Scientist: How does a small helical binder cover exposed aromatic side chains while also accommodating the charged ones around them? That is the problem posed by this site on a polymerase beta nucleotidyltransferase domain-containing protein from the Parcubacteria group.

The target sequence is: MIHMTSSEKRIKQQIKAISDMIATRFNPQRIILFGSHAWGSPTSNSDVDLFIIQQSRKTRLERQREIRSSLFPPELAIDLFVYTPKEVERRLAMGDFFVKDIMTKGKVLYARE

The starting design, a 74-residue minibinder, is: SVEEIIKEVYKFADQNIDQPIPDDVIDLMLEAKFLEYRIEKAKGKDPELYKKLMEEHDKKMKEYFRKLDEAEAQ

Folding the sequences together gives this model.
Amino acid sequence: MIHMTSSEKRIKQQIKAISDMIATRFNPQRIILFGSHAWGSPTSNSDVDLFIIQQSRKTRLERQREIRSSLFPPELAIDLFVYTPKEVERRLAMGDFFVKDIMTKGKVLYARE
Amino acid sequence: SVEEIIKEVYKFADQNIDQPIPDDVIDLMLEAKFLEYRIEKAKGKDPELYKKLMEEHDKKMKEYFRKLDEAEAQ
Repeated sequence: MIHMTSSEKRIKQQIKAISDMIATRFNPQRIILFGSHAWGSPTSNSDVDLFIIQQSRKTRLERQREIRSSLFPPELAIDLFVYTPKEVERRLAMGDFFVKDIMTKGKVLYARE
Repeated sequence: SVEEIIKEVYKFADQNIDQPIPDDVIDLMLEAKFLEYRIEKAKGKDPELYKKLMEEHDKKMKEYFRKLDEAEAQ
């Protein structure tokens, strides 16, 4: 019988709490976990990689800065990439392999509708 | 195959000729696609190599997005 360690359970709970907080404060369309925590073998030093789809008139860097500031104090190393639905649509239409991988292989943590 | 990988990356670049993709971004995409090729070869055969290659691919993916952020800042 295999048991999840208390450390693994805490990290999963922290990721969920971060996702819930972002969803509540910013009301994004989606929050997608990618990278080692979604499809790999994360270590205690692995970044938590979030791809967030949020409709906004702000620039991508402004969107990322705002969400990053709201995550104080950070107990996990978090990478944020915050794209609008149109930006995602454009990247997919261009044939962007990385965005396609996130959209097809990423773990959806939150989806509006 | 290597030739197919090169064609895929330059097809993406050709589809964006009005907004040229910087050479270092093209290099990242090539590196990531070559890692994908090696990952498929290692899958189910060499678990340590598979895990290492997956980690390197994740790093290239994040570097790609960081370079897109750098381009937007300019």

Colleague: Its first two helices lie against the target's F97 and F98, while its third runs past more aromatics and several charges. All structures and binding outcomes here come from computational prediction, not measurement.

Scientist: What is the expected effect of M29I, in the binder's second helix?

Colleague: It is expected to enhance binding, and becomes the running best. Isoleucine touches the target's F97, as methionine does. The binder's F12 also gains F97, though its L68 loses a backbone hydrogen bond to target R60. A stiffer, branched side chain may organize the packing around F97.

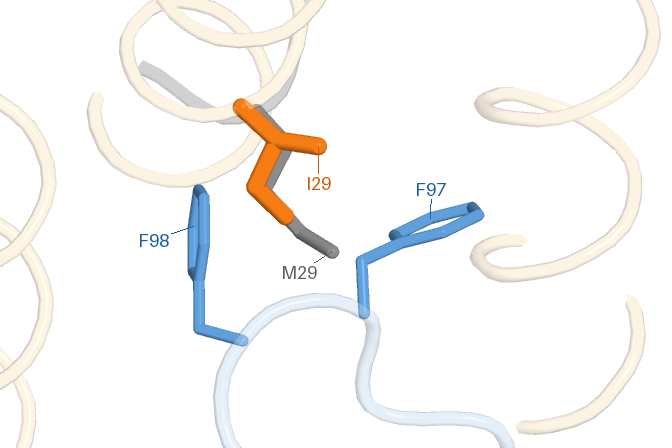
M29I beside target F97 and F98, with the old side chain gray, the new one orange and target residues blue. In every panel, a dashed line is a polar contact in that particular model; some don't hold up in repeat predictions, and the text doesn't count them.

Scientist: How would M61L, in the third helix, change the interaction?

Colleague: It would strengthen it, by prediction, so it is carried forward. Methionine reaches target F34, W39, F98 and I102, while leucine keeps only F34 and F98. However, the binder's I29 and K33 now meet F98 too. Perhaps a more compact hydrophobic residue lets its neighbors close around that ring.

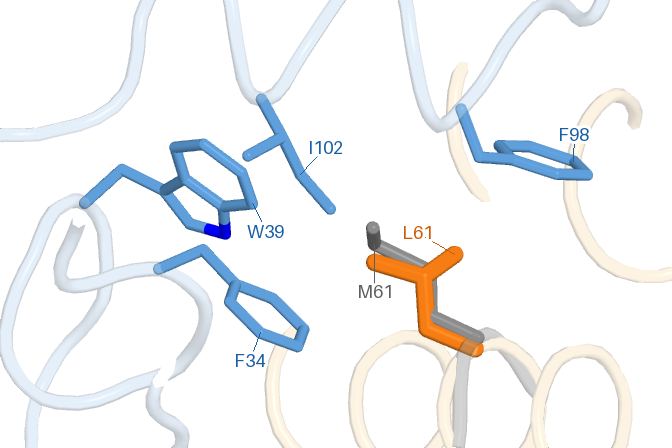
M61L with target F34, W39, F98 and I102.

Scientist: How do you rate E72W, near the binder's end?

Colleague: Very harmful, most likely. Glutamate forms a salt bridge with target R60, despite lying near the like-charged E87. Tryptophan finds no lasting partner, the modelled binder moves, and its Y64 loses a hydrogen bond to target R91. A bulky ring seems ill suited to this charged edge.

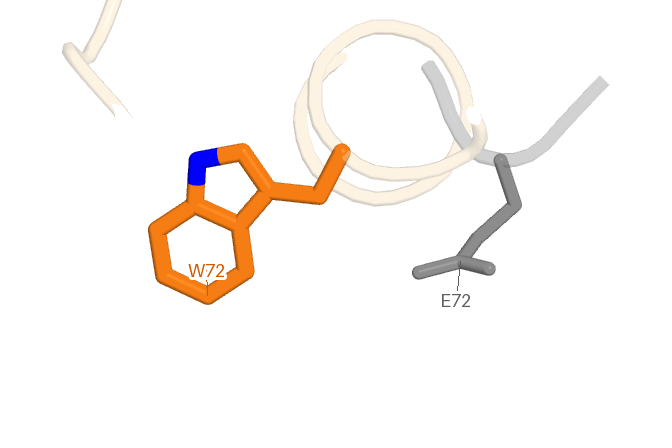
E72W, with the old binder laid onto the new pose and no target residue near enough to draw.

Scientist: What should I expect from N16Q, in the loop after the first helix, together with M54F in the third?

Colleague: Enhanced binding is expected, making this variant the running best. Glutamine preserves asparagine's contact with target M94, including the backbone hydrogen bond. Phenylalanine keeps methionine's contact with target W39 and adds G40. Nearby, binder Y50 gains target S41 and binder E55 hydrogen-bonds to T43, although binder E72 loses its salt bridge. A broad ring plausibly covers this surface better, but the credit belongs to the pair.

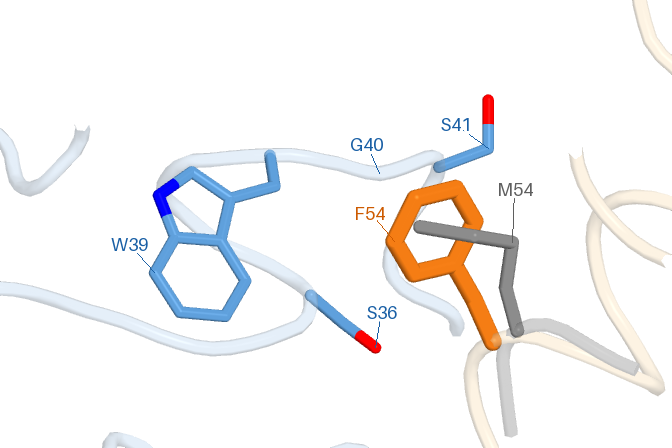
M54F with target S36, W39, G40 and S41.

Scientist: What would K33H, in the second helix, do?

Colleague: It would weaken the predicted interaction greatly. Lysine lies against both F97 and F98 of the target, whereas histidine touches only F97. Lysine's long, flexible chain may span the rings in a way histidine cannot.

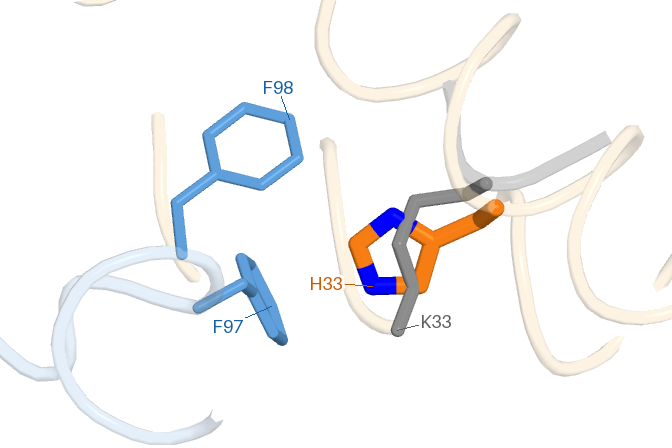
K33H beside target F97 and F98.

Scientist: And K33F, at the same position?

Colleague: Very harmful, most likely. Phenylalanine also keeps F97 and loses F98, and the binder's Y50 and E55 lose their target contacts. Added hydrophobicity doesn't seem to replace lysine's reach or charge, so K33 stays.

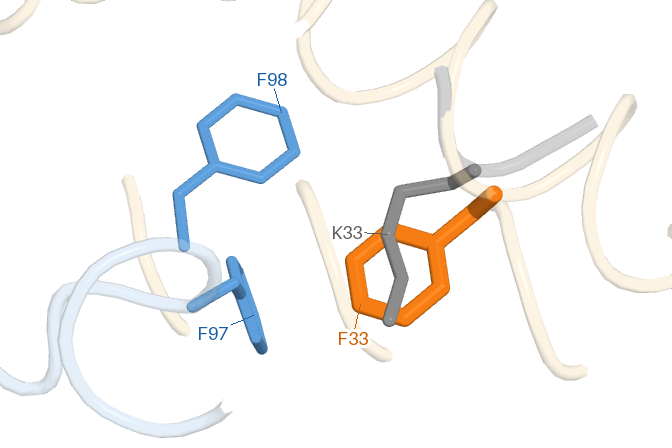
K33F beside target F97 and F98.

Scientist: What is expected of K62E, in the third helix?

Colleague: It is expected to diminish binding sharply. Lysine makes salt bridges with the target's D47 and D79. Glutamate holds on to nothing, and the binder adopts a different pose, presumably because a negative charge is repelled by those aspartates.

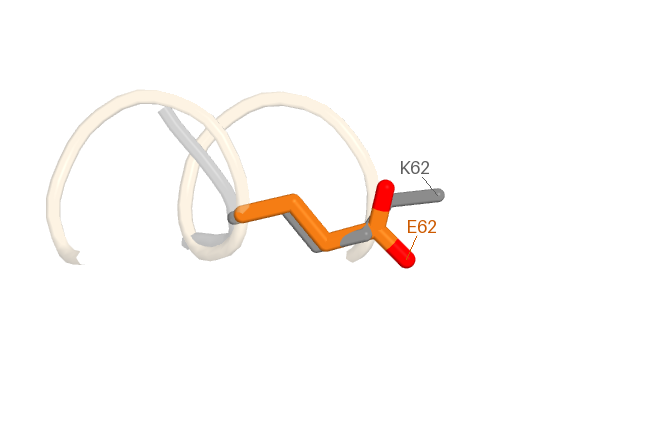
K62E, with the old binder overlaid on the new pose and no target residue within drawing range.

Scientist: How would D58N with R66P, both in that helix, affect things?

Colleague: They would weaken it greatly, the prediction says. Aspartate hydrogen-bonds to target S36, including its backbone, despite the nearby D49, while asparagine keeps no stable contact. Neither arginine nor proline at 66 engages the target consistently. The binder moves, and its F65 leaves target F98. Lost hydrogen bonds could be responsible, or proline distorting the helix, and this variant can't separate them.

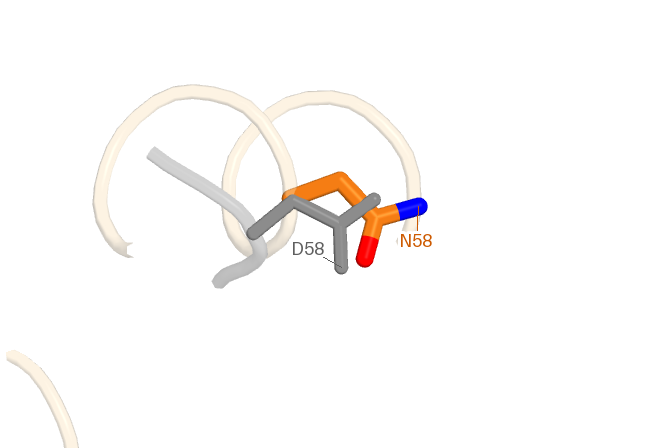
D58N, with the old binder superimposed on the new pose and no target residue close enough to show.

Scientist: How do you rate Y64S, also in the third helix?

Colleague: Very harmful, most likely. Tyrosine hydrogen-bonds to target R91 and D96 while resting against D96 and F98. With serine, no reliable placement of the binder emerges. Serine keeps a hydroxyl, but probably needs the ring to deliver it that far and to cover F98.

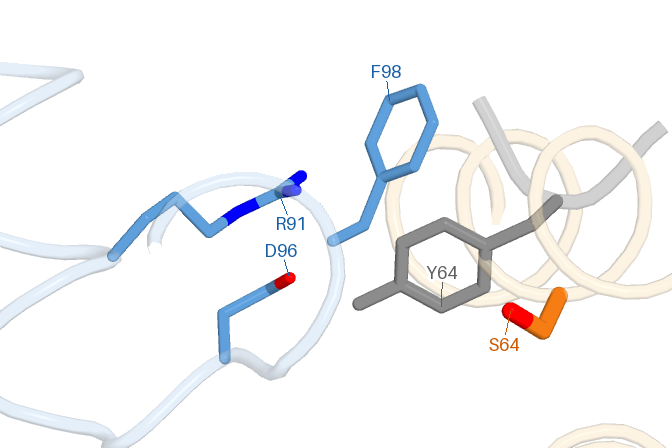
Y64S with target R91, D96 and F98.

Scientist: What about R66M on its own?

Colleague: It is expected to have essentially no effect, and the running best is unchanged. Neither side chain has a persistent target partner, though binder F65 gains target F34. So arginine itself looks dispensable, which suggests that losing it isn't what hurts the variant with D58N and R66P.

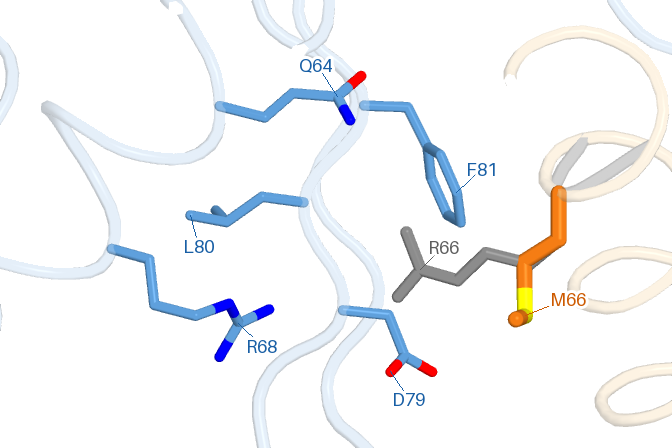
R66M with target Q64, R68, D79, L80 and F81.

Scientist: How would A32E, in the second helix, change the interaction?

Colleague: It would weaken it severely in the model, which leaves the binder's position uncertain. Alanine sits against target F98. Glutamate probably crowds that ring and brings a negative charge near the target's D101.

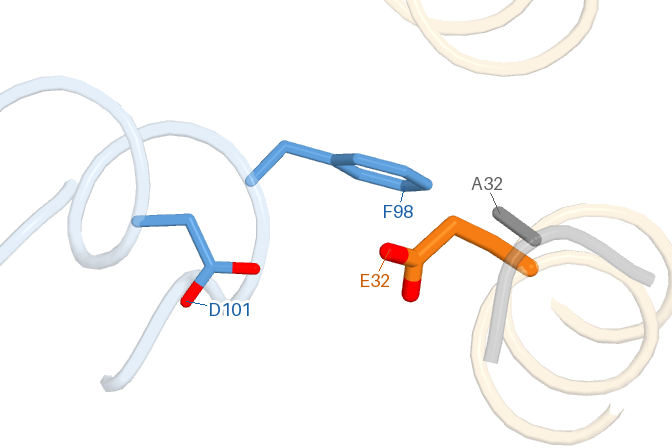
A32E beside target F98 and D101.

Scientist: How does L61S rate, back in the third helix?

Colleague: Very harmful, most likely. In the running best, the binder's leucine touches target F34, W39 and F98. Serine retains only F98, and the binder's I29, A32 and K33 all lose that ring. New polar contacts elsewhere don't compensate. Alongside M61L, this suggests the position needs enough hydrophobic volume to fill the space, with leucine the best fit of those tried.

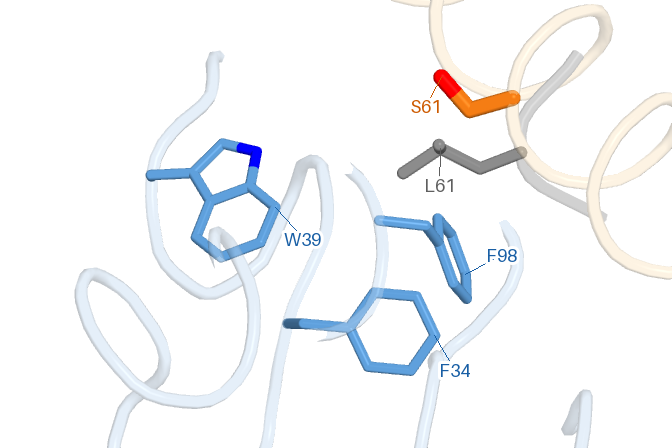
L61S with target F34, W39 and F98.

Scientist: What is the expected effect of K51R with E55P, earlier in that helix?

Colleague: Little or none is expected, so the running best stays. Arginine touches target S41 as lysine does. Proline gives up glutamate's hydrogen bond to target T43 and only grazes S36, while binder Y50 loses S41. The contacts don't explain why these losses and a helical proline are tolerated.

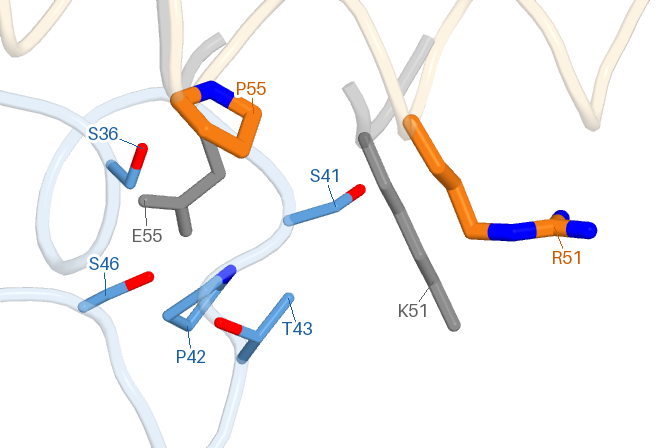
K51R and E55P with target S36, S41, P42, T43 and S46.

Scientist: What would E8F in the first helix do, combined with F65L in the third?

Colleague: Together they would greatly weaken predicted binding. At 8, phenylalanine turns a glancing contact with target F97 into a fuller one. At 65, the original ring nestles among target F81, Y83, F98, V99 and I102, whereas leucine meets just F34 and F81. Binder I29 and K33 also lose F98. An underfilled pocket is a plausible cause, though neither edit is tested alone.

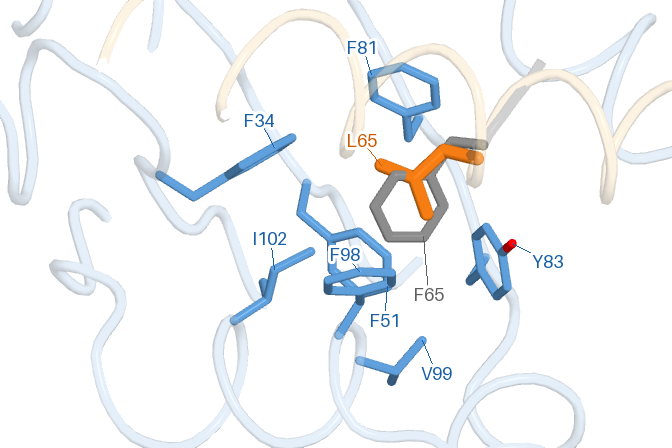
F65L among target F34, F51, F81, Y83, F98, V99 and I102.

Scientist: How do you rate E55S with E72Q, both along the third helix?

Colleague: Very harmful, most likely. Serine loses glutamate's hydrogen bond to target T43. Glutamine leaves target R60 and only brushes R90 and R91, and the binder is displaced. The T43 bond also disappears with K51R and E55P at no apparent cost, so suspicion leans toward 72, where tryptophan likewise moves the binder. That remains an inference.

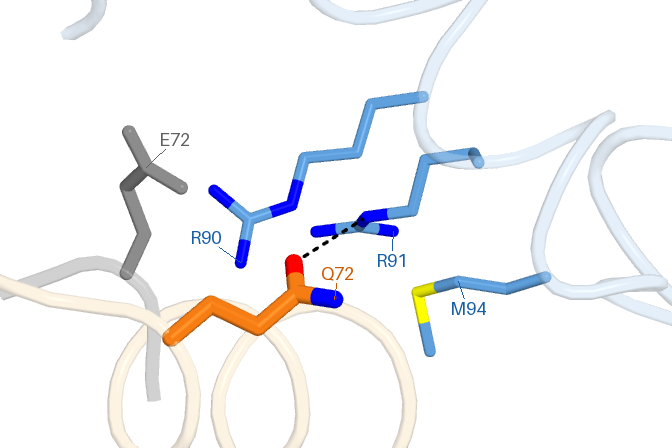
E72Q with target R90, R91 and M94, the old binder laid onto the new pose.

Scientist: What is expected of V9M, in the first helix?

Colleague: It is expected to diminish binding greatly, with no dependable pose emerging. Valine rests against target F97. Methionine is also hydrophobic, but its extra length may not fit between the helix and that ring.

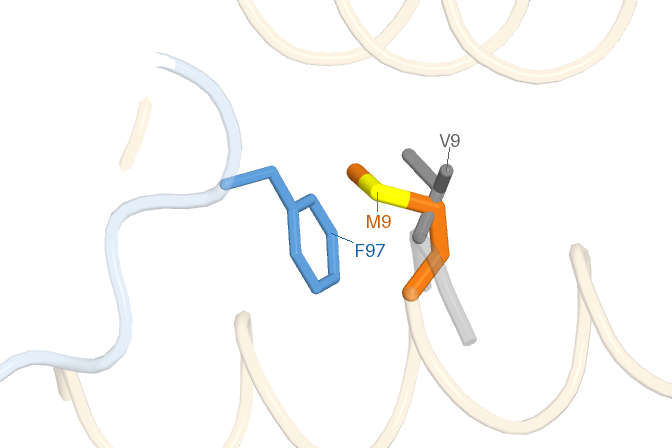
V9M beside target F97.

Scientist: Which design comes out best overall?

Colleague: The one carrying M29I, M61L, N16Q and M54F. It is predicted to bind far better than the start, with a confidently modelled interface.

Its sequence is: SVEEIIKEVYKFADQQIDQPIPDDVIDLILEAKFLEYRIEKAKGKDPELYKKLFEEHDKKLKEYFRKLDEAEAQ

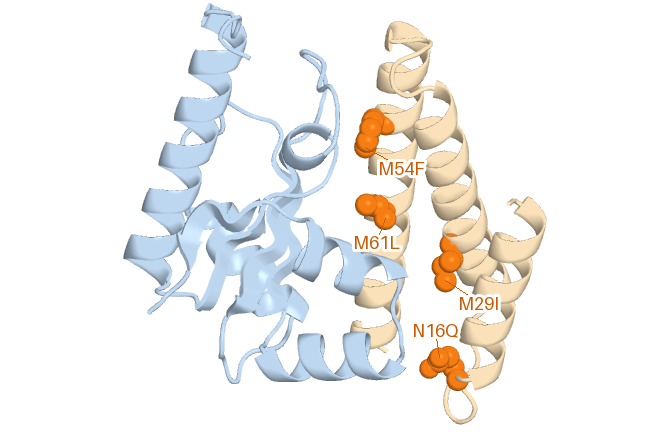
The final complex, with the target pale blue, the binder pale orange and side chains differing from the start as orange spheres.

Scientist: So what does this target want from a binder?

Colleague: The predictions favor a close fit around its F97 and F98, using small binder residues at 9 and 32, isoleucine at 29, a long lysine at 33 and leucine at 61. They favor binder Y64 for reaching target R91 and D96, and a positive residue at binder 62 facing target D47 and D79. Paired edits give less certain support to aromatic rings at binder 54 and 65, glutamine at 16 and aspartate at 58, while glutamate looks worth keeping at 72. Binder 66 accepts methionine, and 51 and 55 appear to have some latitude.

They argue against longer side chains at 9 or 32, rings at 33 or 72, shrinking 61 or 64 to serine, and a negative charge at 62.